Interviewer: What surface of the target does this binder cover?

Designer: A group of helices and neighbouring loops, where exposed nonpolar side chains lie among charged ones, many of them acidic. The target is an unannotated Verrucomicrobiota protein, possibly just one domain of it. All structures and binding outcomes here are computed, not measured.

Interviewer: The target sequence is: MLAYQIFQTIPASLAETLFTYLRQEDRASYKGVVERLAEQQKMRPVFITKQSPEKQVKLLTAACARKPAEPIAMQVLEIWLMRGRQAMLIDFLDRMKIAHDGEGMVEKFPEVMDTELLNSAVTAMRETYPAEEVALYLYVLQGQQEGGWPSIAALLDAEPWLGAA

The starting design, an 80-residue minibinder, is: MSEEENLEEGIRKLKEKVKRLRKREGMERFAYYEIELVKSNGKYMVFRVDFSTEDGSLTLTLYFRYYKKSQNIVRDFLYR

Co-folded model of the target and the binder:
């Protein structure tokens, strides 16, 4: 699934969480995202930023759900995950025995993600983290390898958003 | 490899990655790009890539990390 498609189905509470994180904790990234999405819609950024925070989330979610927004939408997801949910990413990588740099950057993902290990890791993760946040990471991971991983695809196909829609 | 050799190989690998990225949905319209080395240490280099559409109506900046030992290119989400 591409990032703009992820935004087409993203739970509203999760969209609010990620854009609130950018607006409050990563102002430079938020400004850049707003500027790029406004440029795509041929409007000035102020037409977005003058709205209430809740309306800004709705406008930006809708803008990211459009096909032309794909590279911007992916950037939003990656920034929030790597900066706003770094501990969750590291926990998943450790459970999957995937080597990383201690900050969530992975030099090379394995060609195969074992189904039994993945199911066990996701089950454990859902005890600590919101299901929709774990699911978002899995959706984004599918973009790290051409064609993704069949085990992750099967898990998400069986239970979209891990049941948090 | 020397720093100069790492730079040359990093740019070569990055250009290949960018070519594949431009074939993805939503990226084909970014006709032009410029590469800038913005960080280098003993383990990796970080490249800034500025994309633009043919008519200049949209621009996008992405960061990529080139790991010197493995020679792998990945998106860099931590560079600021």
């Amino acid at each position: 699934m591409l990032a703009y498609q992820i935004f087409q189905t993203i739970p509203a509470s999760l969209a609010e969480t990620l854009f609130t994180y950018l607006r409050q904790e990563d102002r430079a990234s938020y400004k850049g995202v707003v500027e790029r999405l406004a440029e795509q819609q041929k409007m000035r950024p102020v037409f977005i930023t003058k709205q209430s925070p809740e309306k800004q989330v709705k406008l930006l979610t809708a803008a990211c759900a459009r096909k032309p927004a794909e590279p911007i939408a992916m950037q939003v997801l990656e920034i929030w995950l790597m900066r706003g949910r770094q501990a969750m990413l590291i926990d998943f990588l450790d459970r999957m025995k995937i080597a990383h740099d201690g900050e969530g950057m992975v030099e090379k993902f394995p060609e195969v993600m074992d189904t039994e290990l993945l199911n066990s890791a996701v089950t454990a993760m859902r005890e600590t983290y919101p299901a929709e946040e774990v699911a978002l990471y899995l959706y984004v991971l599918q973009g790290q390898q051409e064609g993704g991983w069949p085990s992750i695809a099967a898990l998400l196909d069986a239970e979209p958003w891990l049941g948090a829609a | 490899m020397s720093e100069e050799e790492n730079l040359e190989e990093g740019i070569r690998k990055l250009k290949e990655k960018v070519k594949r990225l431009r074939k993805r949905e939503g990226m084909e319209r970014f006709a032009y790009y410029e590469i800038e080395l913005v960080k280098s240490n003993g383990k990796y280099m970080v490249f800034r890539v500025d994309f633009s559409t043919e008519d200049g109506s949209l621009t996008l900046t992405l960061y990529f990390r080139y790991y010197k030992k493995s020679q792998n290119i990945v998106r860099d989400f931590l560079y600021r």

Each step is compared with the best design so far, the reference. Would ordering S57P/L60K/R75L give me a better binder?

Designer: No, a far worse one is predicted, with no reliable pose. In the reference, binder L60 on strand 3 rests against target P71, R75 on strand 4 forms a salt bridge with target E78, and loop residue S57 grazes target E39. Putting a charge beside proline and removing an ion pair could both hurt, but the edits aren't separated.

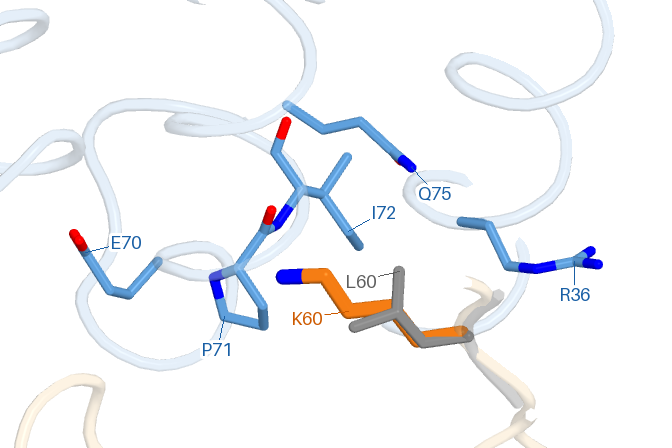
L60K overlaid on the reference pose near target P71 and Q75, with the old side chain gray, the new one orange and target residues blue. Throughout, dashed lines are the polar contacts of just the one model drawn; the description keeps to bonds found in a majority of the models.

Interviewer: Would it bind better or worse after R65Y/V74A/L78T?

Designer: Far worse, by prediction, and the variant can't be placed with confidence. Binder R65 on strand 3 normally pairs with target D101 and lies against M105. Binder V74 on strand 4 makes only glancing contact, while loop residue L78 meets target M82, E103 and M105. Tyrosine can't supply arginine's charge, which is one possible cause.

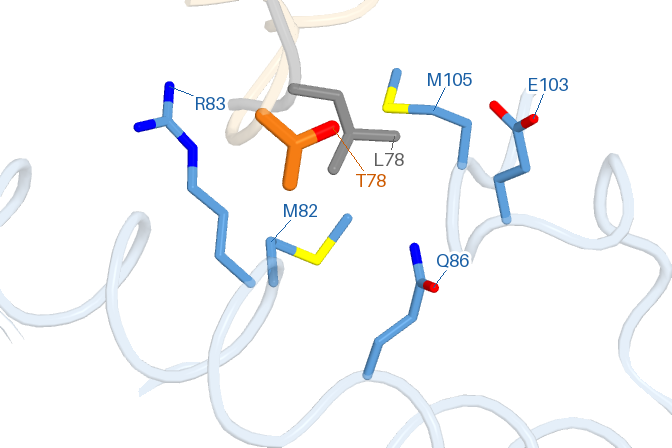
Binder edit L78T near target M82, R83, E103 and M105.

Interviewer: Does the E25V/D76A/F77M variant lose affinity?

Designer: No, it gains predicted affinity and becomes the reference. All three edits sit in loops. Binder V25 gives up a salt bridge to target K67 but still touches L2 and K67, adding Y4 and E70. Binder position 76 still only brushes target M105, and M77 keeps just phenylalanine's contact with target M82. Binder R24 also loses its salt bridge to target E70. Broader packing around valine may outweigh these losses.

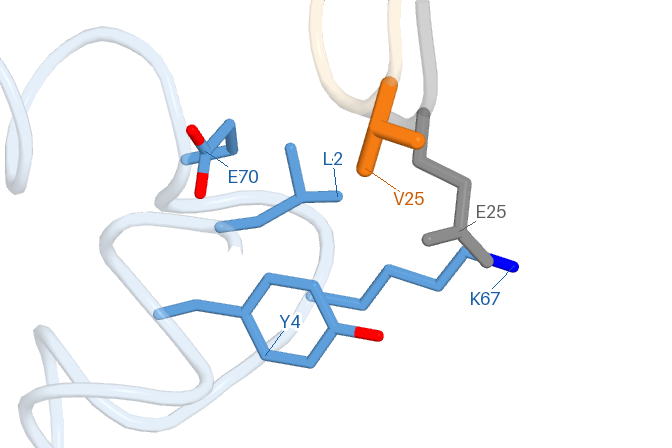
Binder edit E25V among target L2, Y4, K67 and E70.

Interviewer: Is R65K expected to keep, gain or lose binding?

Designer: It is likely to lose a great deal, so arginine stays. Lysine preserves the salt bridge to target D101 but no longer lies against M105. This single edit suggests that charge alone is insufficient, and that arginine's reach or flat guanidinium group matters.

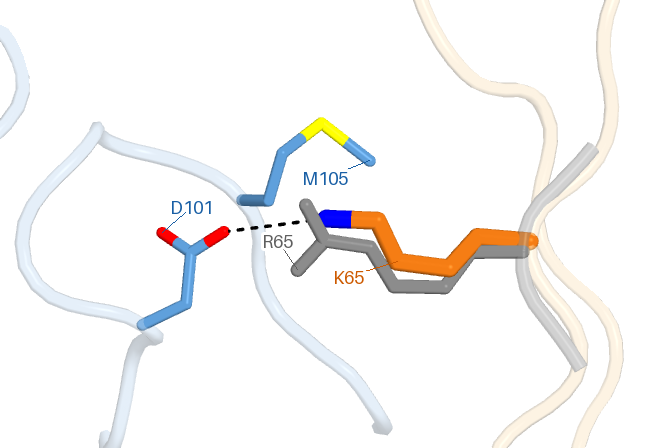
Binder edit R65K beside target D101 and M105.

Interviewer: Tell me plainly whether R29F helps or harms binding.

Designer: It harms predicted binding badly. This binder loop position sheds a like-charge approach to target K42 and settles against P68, while binder S70 and N72 gain contacts with target E107. However, binder V25 comes away from target L2 and K67. The bulky ring may gain its contact at the expense of nearby loop packing.

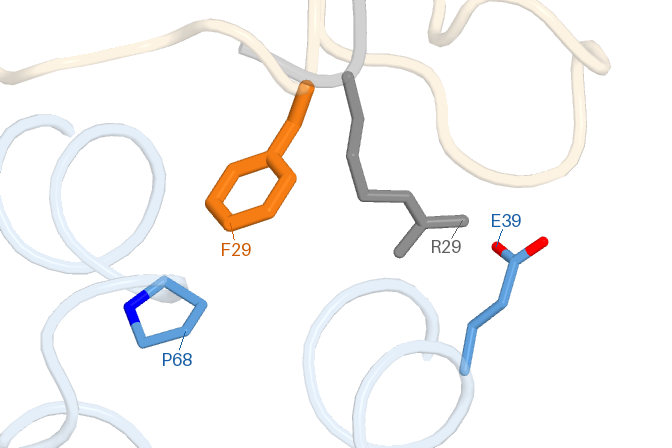
Binder edit R29F near target E39 and P68.

Interviewer: Would L78S give me a better binder than I have now?

Designer: Yes, a better one is predicted, and it becomes the reference. Before this step, the loop leucine leans on target I79. Serine only skims target R83, but binder V74 now meets target E107. A small polar residue here may let the neighbouring strand sit more comfortably.

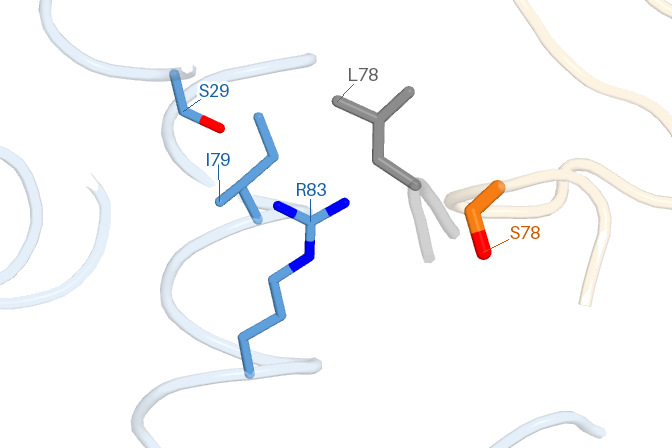
Binder edit L78S with target S29, I79 and R83.

Interviewer: Would binding be better or worse after G26T/R65K/M77I?

Designer: Much worse, as modelled. Binder loop residue T26 presses on target K67 and E70, while its neighbour V25 loses target L2, Y4 and E70. Binder I77 retains the packing that methionine now has on target E78, I79 and M82, but loses a backbone hydrogen bond to R83. R65K is already harmful alone, although here lysine keeps target M105 and pairs with both D101 and E103, so its contacts don't explain the drop.

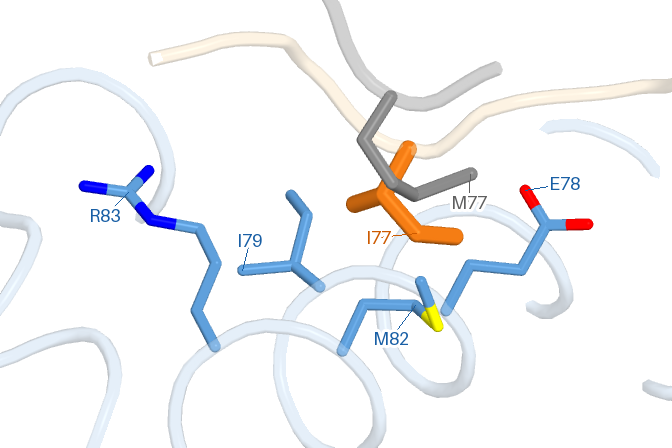
Binder edit M77I beside target E78, I79, M82 and R83.

Interviewer: Does K43I/T59A/N72R cost affinity?

Designer: Yes, predicted affinity is lost. Binder loop position 43 has no lasting target contact either way, and position 59 on strand 3 stays at the fringe of target R36. On strand 4, binder R72 gains a hydrogen bond to the target's E107 backbone but lies against K108. Repulsion between those positive side chains may outweigh the new bond.

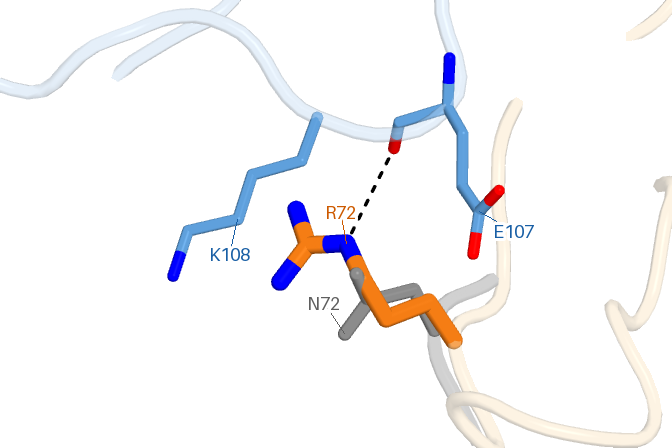
Binder edit N72R next to target E107 and K108.

Interviewer: Should I expect F30L/R65I/M77N to keep, gain or lose binding?

Designer: Expect a heavy loss, with no dependable pose. Binder loop residue F30 only grazes target P71 in the reference. The likelier culprits are removing R65's charge from beside target D101, and putting polar asparagine where methionine covers target I79 and M82.

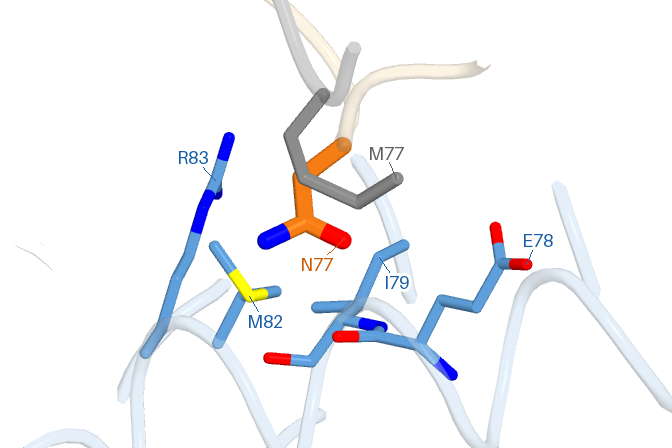
Binder edit M77N with target E78, I79, M82 and R83.

Interviewer: Plainly, does G26A/R29A/S57D help or harm?

Designer: It harms greatly in the prediction, leaving no trustworthy pose. These are all binder loop positions. G26 and R29 hardly reach the target, but S57 now hydrogen-bonds to target E39, which aspartate might repel. Losing glycine could also restrict the loop's shape.

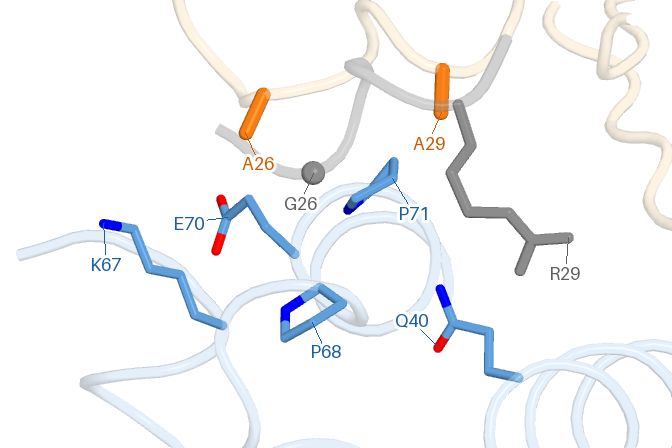
Binder edits G26A/R29A overlaid on the reference pose near target Q40, K67, P68, E70 and P71.

Interviewer: Would ordering N6L/R75K/M77L get me a better binder?

Designer: Yes, by prediction, and all three carry forward. Binder K75 keeps the salt bridge to target E78 and also packs against it. Binder L77 still covers target E78, I79 and M82, trading the backbone hydrogen bond to R83 for packing there. Leucine plausibly suits this partly nonpolar patch. Binder position 6, in helix 1, has no steady target contact, though its contribution can't be excluded.

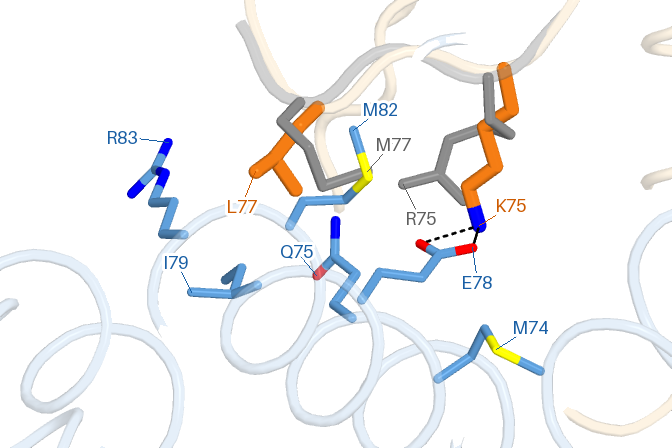
Binder edits R75K/M77L facing target E78, I79, M82 and R83.

Interviewer: Would it bind better or worse after R29Q?

Designer: Neither, predicted binding is similar, so the reference stays. Arginine has no stable target partner at this stage. Glutamine hydrogen-bonds to the target's P68 backbone, and binder L58 picks up target Q40, yet these added contacts bring no clear benefit.

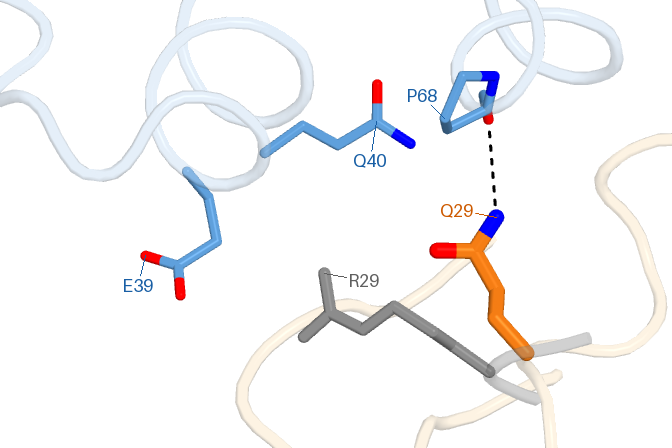
Binder edit R29Q near target E39, Q40 and P68.

Interviewer: Does the I11L/M27Y/R29Q variant lose affinity?

Designer: No, computed affinity rises, making this the reference. Binder loop residue Y27 sits on target P71 as methionine does, and Q29 again bonds to the target's P68 backbone. Binder F30, L58 and L60 gain contacts with target P71, Q40 and Q75, respectively. Since R29Q alone is neutral, the gain seems to need tyrosine, the helix 1 edit I11L, or both. Position 11 has no regular target contact, so any effect there is probably indirect.

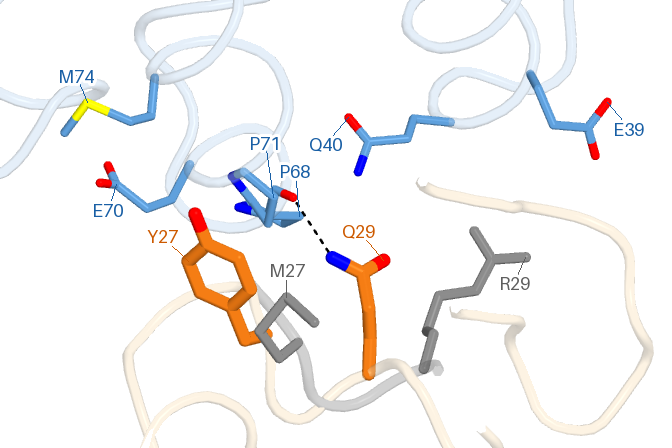
Binder edits M27Y/R29Q near target Q40, P68, E70 and P71.

Interviewer: Is Q29L/F30I/Y67R expected to keep, gain or lose binding?

Designer: It is likely to lose severely, and no convincing pose emerges. Leucine can't make glutamine's hydrogen bond to target P68, and isoleucine replaces the ring lying on target P71. On strand 3, binder Y67 rests against target E107. Arginine might look complementary there, but target K108 is adjacent. Any of these edits could contribute.

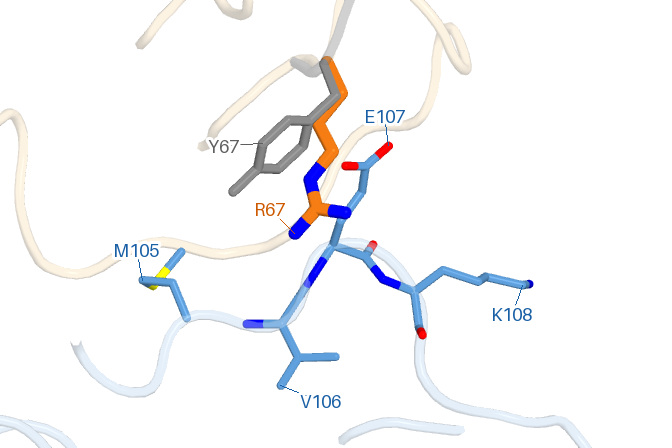
Binder edit Y67R overlaid on the reference pose beside target M105, V106, E107 and K108.

Interviewer: Tell me whether Q29E/F30A/L58V helps or harms.

Designer: It harms modelled binding sharply. All three binder loop positions disengage: 29 from target P68, 30 from P71, and 58 from R36 and Q40. Target E107 also swaps packing with binder V74 for S70. Alanine and valine may be too short to reach, and glutamate adds a charge near acidic target residues.

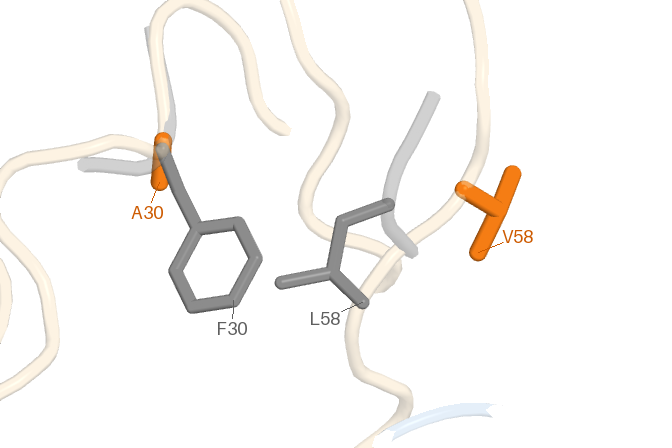
Binder edits F30A/L58V, with the old binder overlaid on the new pose and no target residue close enough to draw.

Interviewer: Would ordering R65N/K75P/L77I give me a better binder?

Designer: No, a far worse one is predicted, without a credible pose. The edits remove the positive partners of target D101 and E78. Proline may also distort binder strand 4, and isoleucine's branching may fit target I79 and M82 less well than leucine's. Their separate effects are unknown.

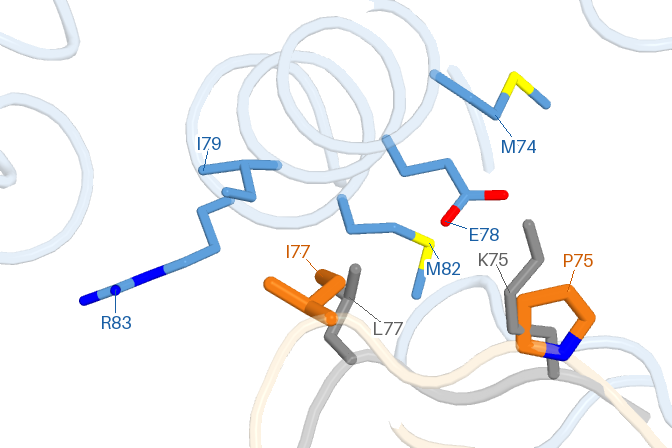
Binder edits K75P/L77I near target E78, I79, M82 and R83.

Interviewer: Which design comes out best overall?

Designer: The one carrying N6L/I11L/E25V/M27Y/R29Q/R75K/D76A/F77L/L78S. It is predicted to bind far better than the start, with a confidently modelled interface. Its sequence is: MSEEELLEEGLRKLKEKVKRLRKRVGYEQFAYYEIELVKSNGKYMVFRVDFSTEDGSLTLTLYFRYYKKSQNIVKALSYR

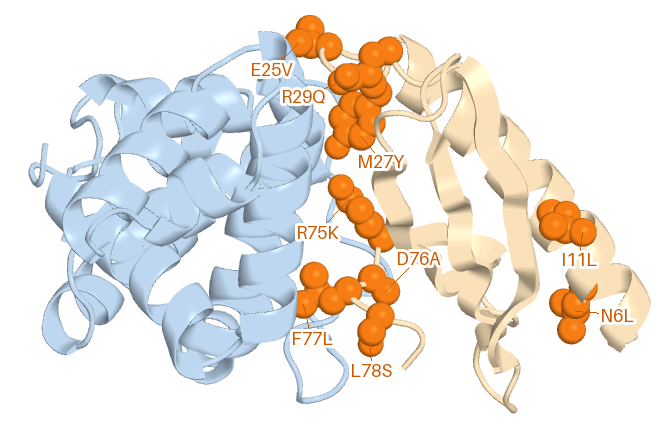
The final complex, with the target pale blue, the binder pale orange and side chains that differ from the start as orange spheres.

Interviewer: What does this target want from a binder?

Designer: The predictions favor positive partners for its acidic residues, surrounded by close packing. The clearest case is binder R65 against target D101 and M105, where even lysine falls short. Lysine does serve at binder 75, opposite target E78. Binder Y67, S70 and V74 surround target E107, and T61 makes a backbone hydrogen bond to target Q75.

They also favor nonpolar or aromatic binder side chains: V25 on target L2 and Y4, Y27, F30 and L60 around target P71, L58 on target R36 and Q40, and L77 on target I79 and M82. Serine is preferred to leucine at binder 78, and glutamine is tolerated at 29, where phenylalanine is costly.

The other warnings come from combined edits and are less certain. The predictions favor keeping binder 30 and 58 large, 60 and 77 nonpolar, and strand 4 free of proline, while avoiding like charges beside target E39 or K108.